The target was a GCN5 family N-acetyltransferase from Tetragenococcus.

Target sequence: MQTKIKKFSELTLHQYHYLMANRVAVFVVEQACPYQEIDAIDMQAYHFWLEDEQANLLAYARVYSEEHLVHFGRVLVKKKERGKGLGKELVRQIIEWIQVYFPGGKNAY

Starting nanobody, numbered sequentially along the chain: QLQLVESGGGLVQAGGSMRLSCAASRNVINTYAGWHRQAPGKQRELVAKILDTATDYADSVKGRFTISRDNTKNTVYLQMNSLKVEDTAVYYCAAFSLTEGRAYWGQGTQVTVSS

In silico complex, binder last:
């Protein structure tokens, strides 16, 4: 299992398309929630995801700073990978990464 | 398990220079790494960070501190120049391994800047 962490500007067009397609499939199609799924936060966020050895997406979230707080959201686990603890593992990794990478302060999410 | 060990701290006069080293027990090429510091009675703060060649610094140390990495030695450095009394703190090395999905912290090294 491999972790990927990219700012918006570091994503390739194919990576961005792939991540957004997976978010739409889960949050809009599967969950039938007609919210504005893709928004401006994506452009200032770090995109944080887990891949298997074949580079298939396992789990994803976005992480962003607002005021003096760090938030994460859009947390998903691919449908066939659910029930394996990957959501908890993703959140654990995000929390640990925030402690290393961001100025002192509490994660607010 | 990755272990981080800081060295190079000690006593230095204001205006002086000091180089901190953070030795890793194995290869850290695929990591985010950073230096944090904690002064007495203060919260721990990030002072410098690096991934690959991209670096960033706290405003209070910009132009004075330089973070670097030598992957052949599994070592991250903090070069501290033009030191001020306000730089007195325990300095901690930290890393996040993208391969392991884990954060690692060193034990800390004391830096004391005397006037």
């Amino acid at each position: 299992m491999q972790t990927k962490i990219k700012k918006f500007s570091e994503l390739t067009l194919h990576q961005y398309h792939y991540l957004m397609a997976n978010r739409v499939a889960v949050f809009v199609v599967e969950q039938a929630c007609p919210y504005q799924e893709i928004d401006a936060i994506d452009m200032q966020a770090y995109h944080f995801w887990l891949e298997d050895e074949q580079a298939n997406l396992l789990a994803y979230a976005r992480v962003y700073s607002e005021e003096h707080l760090v938030h994460f959201g859009r947390v998903l686990v691919k449908k066939k990978e659910r029930g394996k603890g990957l959501g908890k593992e993703l959140v654990r990794q995000i929390i640990e990464w925030i402690q290393v990478y961001f100025p002192g302060g509490k994660n607010a999410y | 398990q990755l272990q981080l060990v800081e060295s190079g701290g000690g006593l230095v006069q204001a205006g002086g220079s000091m180089r901190l080293s953070c030795a890793a027990s194995r290869n850290v090429i695929n990591t985010y790494a950073g230096w944090h510091r904690q002064a007495p009675g203060k919260q721990r703060e990030l002072v410098a960070k690096i991934l690959d060649t991209a670096t960033d610094y706290a405003d209070s140390v910009k132009g004075r501190f330089t973070i670097s990495r030598d992957n052949t030695k599994n070592t991250v450095y903090l070069q501290m120049n033009s030191l001020k009394v306000e730089d007195t703190a325990v300095y901690y090395c930290a890393a996040f391994s993208l391969t392991e999905g884990r954060a690692y912290w060193g034990q800390g090294t004391q830096v004391t800047v005397s006037s």

Every structure here was modeled, and every statement about binding is a prediction from those models, not a measurement.

## Design 1: V28I+A33F

With V28I+A33F, both in CDR1, the design scored above the starting nanobody. Position 28 had no steady contact with the target as valine or isoleucine. At position 33, alanine had none either, and phenylalanine only grazed target Y101. So the contacts hardly explained the gain, and we could not credit either mutation alone. Both were carried forward into the template, our name for the best design so far.

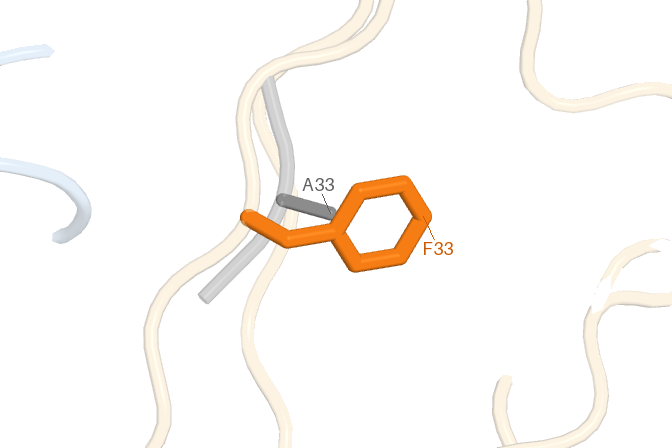
A33F, with the old side chain gray and the new one orange; target residues are blue in close-ups, but none is near enough to appear here. Throughout, dashed lines are the polar contacts of just the one model drawn; only those that persist from model to model count as bonds in the text.

## Design 2: L51F

L51F, in CDR2, was predicted to strengthen binding. The leucine had only brushed target Y101, whereas the phenylalanine packed against it, plausibly because a broad ring offered the tyrosine more surface. Binder Y32 lost its hydrogen bond to the backbone of target I5, but the trade was favorable, and F51 joined the template.

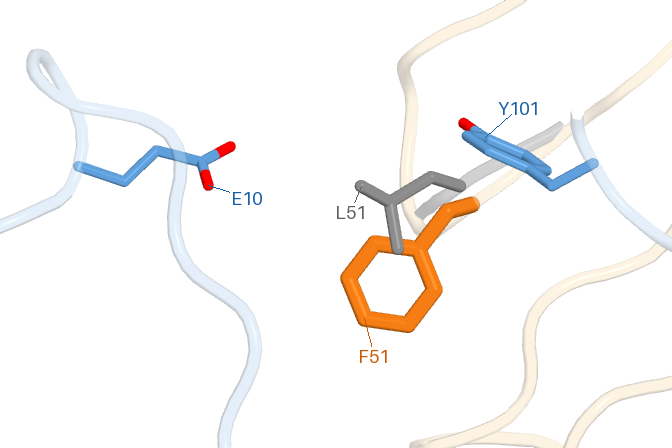
L51F, shown with target E10 and Y101.

## Design 3: Y32N+L98Y

Predicted binding was far weaker with Y32N+L98Y. In CDR1, Y32 had rested against target I5, W97 and Y101; asparagine hydrogen-bonded to W97 but packed only against Y101. In CDR3, the new tyrosine met target T3 and I5, as the leucine had. Elsewhere, binder F51 picked up target I5, E10 and Y46, while binder F96 lost target V100. Removing the ring at 32 was a likely cost, though the pair did not isolate it. The template stayed as it was.

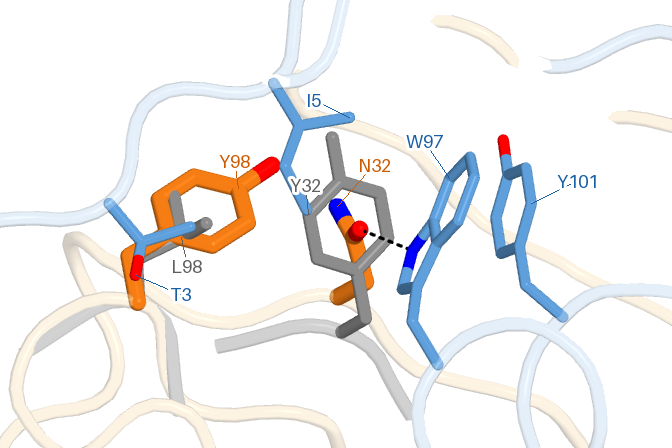
Y32N+L98Y, with target T3, I5, W97 and Y101.

## Design 4: L98T

On its own, L98T scored about level with the template and was not kept. Threonine preserved the packing against T3 and I5 on the target's strand, and a backbone-to-backbone hydrogen bond formed with T3. Apparently a smaller, partly polar side chain could serve here as well as leucine.

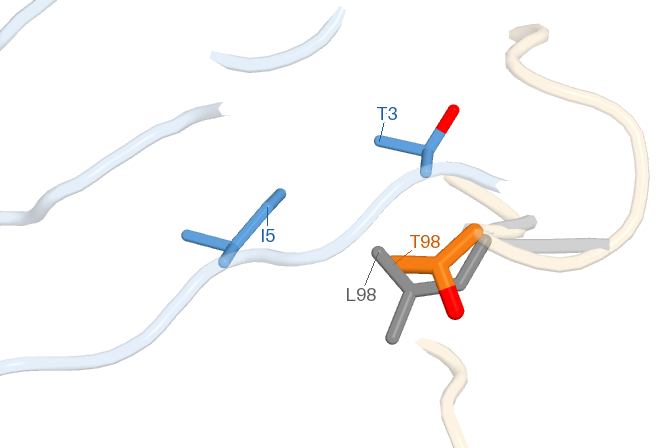
L98T beside target T3 and I5.

## Design 5: T31V+A103S

T31V+A103S left predicted binding essentially unchanged. Position 31, in CDR1, made no lasting contact before or after. In CDR3, A103 had packed against target E96 and hydrogen-bonded to it through the binder's backbone. Serine did both and added a side-chain hydrogen bond, which may have gained little over the bonds those groups could make with water. Neither mutation was retained.

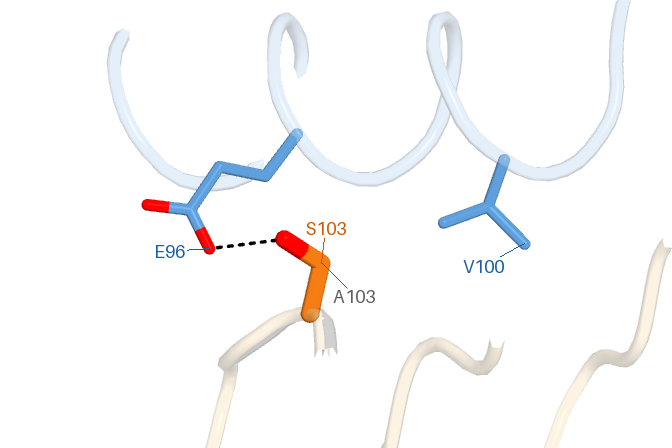
A103S, with target E96 and V100.

## Design 6: Y32V+L98N

The design carrying Y32V+L98N scored far below the template. Valine at 32 still reached target Y101 but gave up I5 and W97. Asparagine at 98 made a backbone hydrogen bond with target T3, yet lost the leucine's packing against T3 and I5. A salt bridge between binder R102 and target E96 appeared without making up the difference. Both mutations shed nonpolar contact, so either or both could have been responsible.

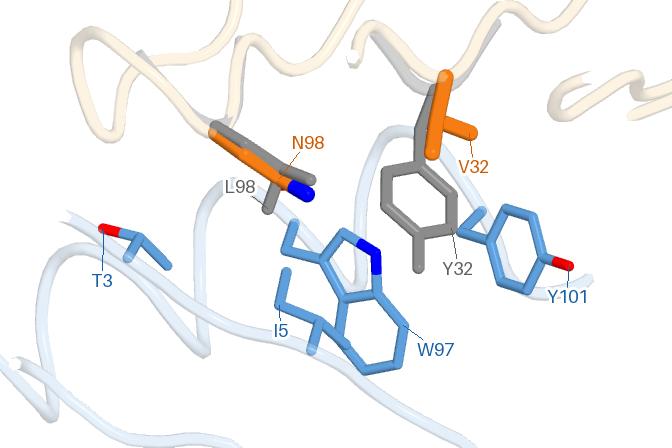
Y32V+L98N, with target T3, I5, W97 and Y101.

## Design 7: K49V

In CDR2, K49V was predicted to weaken binding. Lysine had done two jobs at target Y101, lying against it and donating a hydrogen bond to its backbone. Valine, short and without a side-chain donor, managed only the packing, which suggested that the lysine's reach and polar tip mattered.

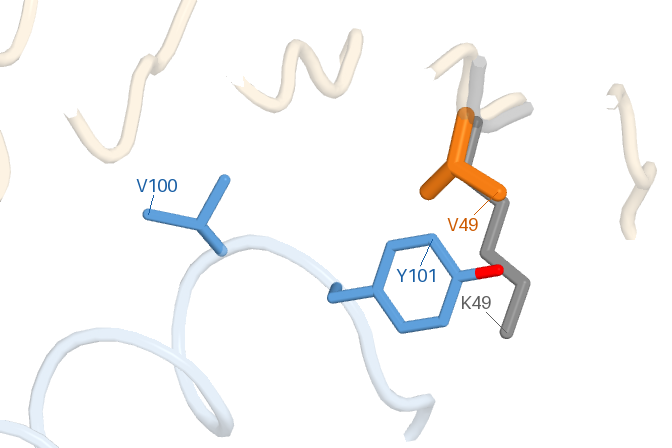
K49V near target V100 and Y101.

## Design 8: F51T

F51T scored below the template. Threonine still packed against target Y101, but binder Y32 lost contact with target W97. Hydrogen bonds returned between binder Y32 and the backbone of target I5, and between the backbone of binder L98 and target Q2 and T3. With both leucine and threonine trailing phenylalanine, the ring at 51 seemed worth more than those bonds.

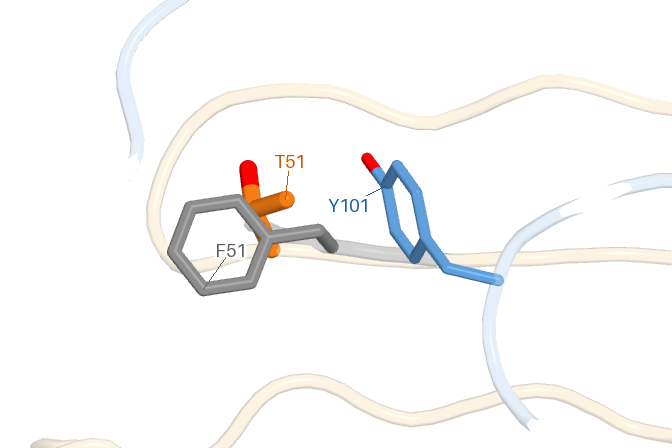
F51T next to target Y101.

## Design 9: F33L

Predicted binding held about steady with F33L. Phenylalanine had only skimmed target V100 and Y101, and leucine just skimmed Y101. This fringe position did not appear to need an aromatic ring, though the template kept F33.

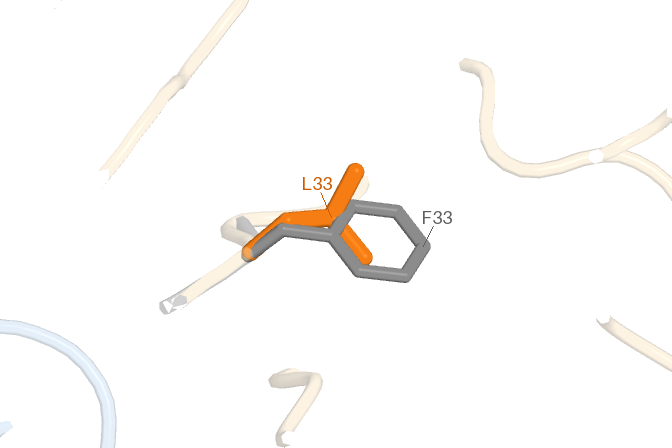
F33L, with no target residue close enough to be drawn.

## Design 10: Y32D+F96I

Y32D+F96I was predicted to weaken binding sharply. In the template, Y32 had covered target I5, W97 and Y101, while F96, in CDR3, had nestled among target F48, Q93, E96, W97 and V100. The mutant could not be placed reliably on the target, so we had no new contacts to read. Two rings had left a largely nonpolar surface, one replaced by a charge, and this design could not separate their effects.

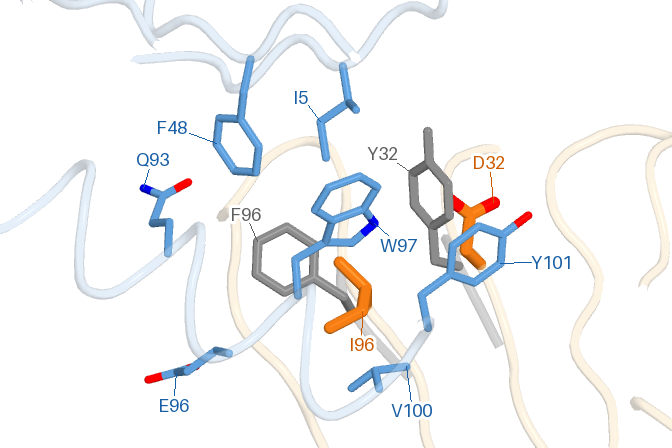
Y32D+F96I laid onto the earlier design's pose, with target I5, F48, Q93, E96, W97, V100 and Y101.

## Design 11: F96I

F96I alone scored far below the template, and again the model gave no trustworthy placement. This mutation was therefore enough for a large loss, even with binder Y32 intact. Isoleucine is hydrophobic too, so shape probably mattered: its shorter, branched side chain may have failed to span the space between target F48 and the helix carrying W97.

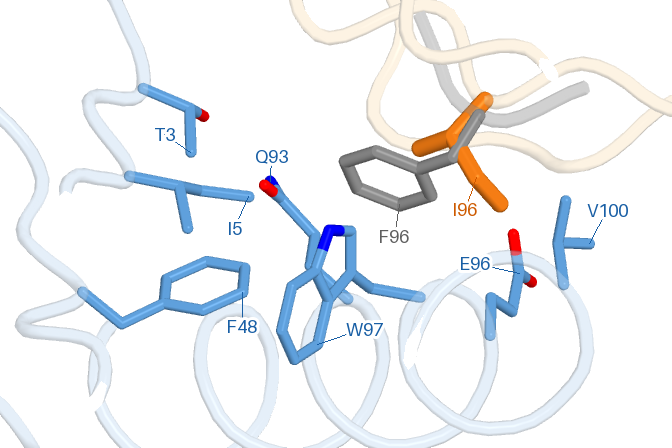
F96I among target T3, I5, F48, Q93, E96, W97 and V100.

## Design 12: T55P+A103S

With T55P+A103S, the design scored on a par with the template, which stayed in place. Neither threonine nor proline at 55, in CDR2, engaged the target steadily. Serine at 103 again kept the alanine's contacts and added a hydrogen bond to target E96, and binder L46 gained contact with target Y101. As before, the extra bond came with no clear benefit.

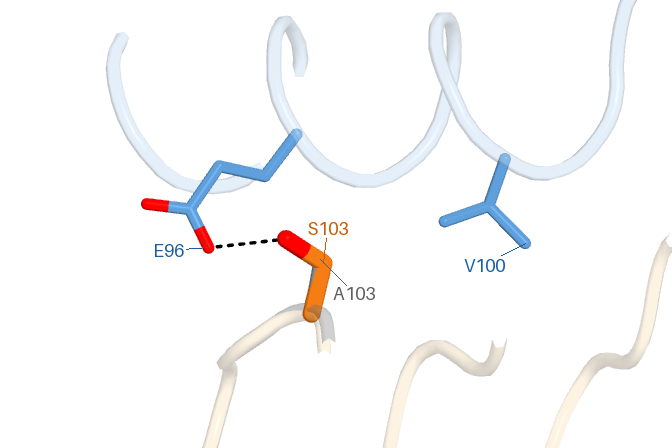
A103S in this design, alongside target E96 and V100.

## Design 13: G101T+A103V

Predicted binding was weaker for the CDR3 pair G101T+A103V. Threonine kept the glycine's backbone hydrogen bond to target R92, added one from its side chain, and touched target Q93. Valine kept the alanine's contacts with target E96 and reached V100 as well. Binder R102 gained packing against target R92 and a salt bridge to E96, and binder L46 met target Y101. These added contacts did not explain the loss. Two branched side chains may have strained the loop, but that remained a guess.

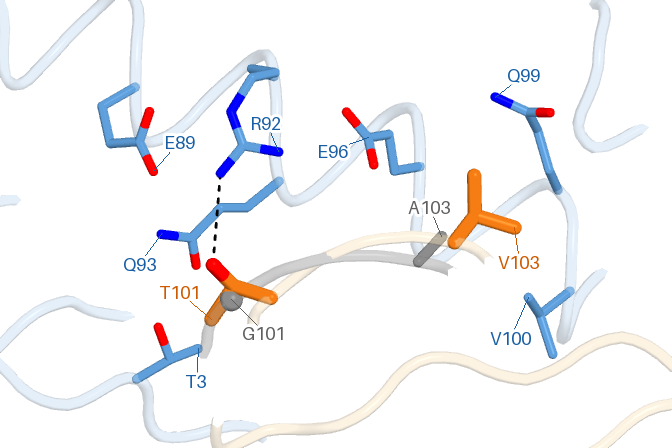
G101T+A103V, with target residues including R92, Q93, E96 and V100.

## Design 14: Y32M+A94W

Y32M+A94W scored far below the template. Methionine held on to target I5 but lost the tyrosine's contacts with W97 and Y101. Tryptophan at 94, in CDR3, sat against target V100, as alanine had. Around them, binder K49 lost its hydrogen bond to target Y101, binder F51 lost its packing there, and binder L46 left target F102. New contacts, from binder H36 to target P103 and binder L98 to target T3, did not compensate. The bulky tryptophan may have shifted the interface, although the missing ring at 32 could also have been responsible.

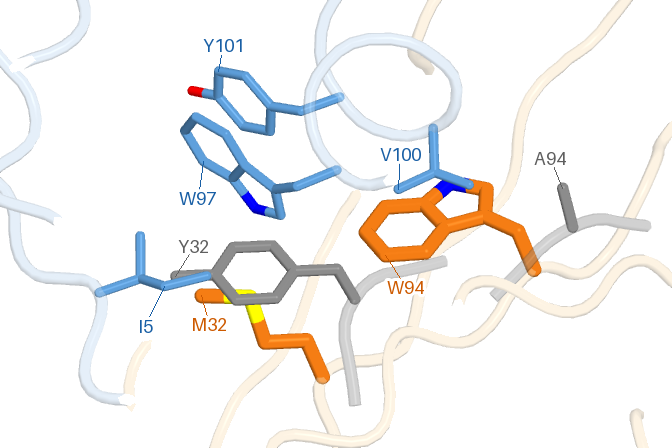
Y32M+A94W, with target I5, W97, V100 and Y101.

## Design 15: A103H

A103H made predicted binding much weaker. Alanine had fitted against E96 on the target's helix; with histidine, no dependable arrangement of the complex emerged. Limited room was a reasonable inference, since the designs with serine here had held level and the one with valine had slipped.

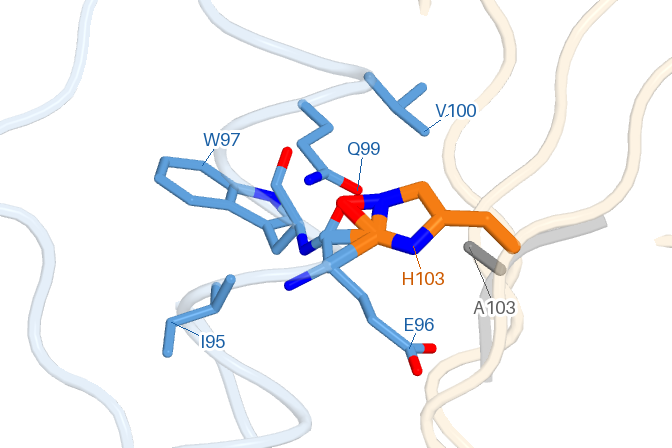
A103H, with target I95, E96, W97, Q99 and V100.

## Design 16: Y32F

Y32F scored about the same as the template and was not adopted. Phenylalanine packed against target I5, W97 and Y101, just as tyrosine had, so the hydroxyl looked dispensable. Every design without a ring at 32 had scored far lower, although each also carried a second mutation.

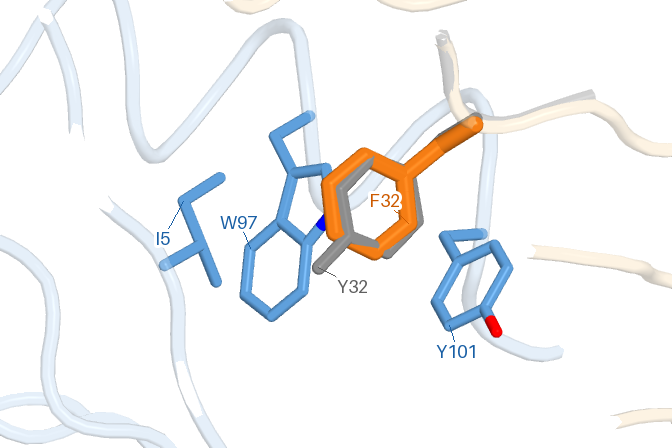
Y32F against target I5, W97 and Y101.

## What the target wanted

The best design overall was design 2, which carried V28I+A33F+L51F and scored far above the start, with a confidently modeled interface.

Its sequence: QLQLVESGGGLVQAGGSMRLSCAASRNIINTYFGWHRQAPGKQRELVAKIFDTATDYADSVKGRFTISRDNTKNTVYLQMNSLKVEDTAVYYCAAFSLTEGRAYWGQGTQVTVSS

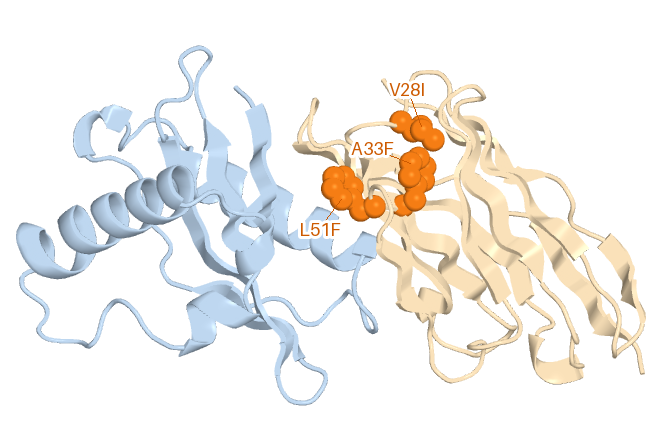
The whole final complex, with the target pale blue, the binder pale orange and the side chains that differ from the start as orange spheres.

The predictions favored aromatic rings against the target's nonpolar surface. Binder F96, set against target F48 and the helix around W97, had the clearest support. Phenylalanine was also preferred at binder position 51, against target Y101, and either tyrosine or phenylalanine suited position 32. Lysine outperformed valine at 49, probably by reaching the backbone of target Y101.

Around that core, the models favored a small residue at binder position 103, alanine or serine, and accepted leucine or threonine at 98 and phenylalanine or leucine at 33. Keeping binder A94 and G101 small looked prudent, though both were changed only in pairs. Framework residues H36 and L46 also contacted the target but were never varied.

The things to avoid were removing the central rings, crowding the target's helix, and assuming that extra hydrogen bonds would mean stronger predicted binding.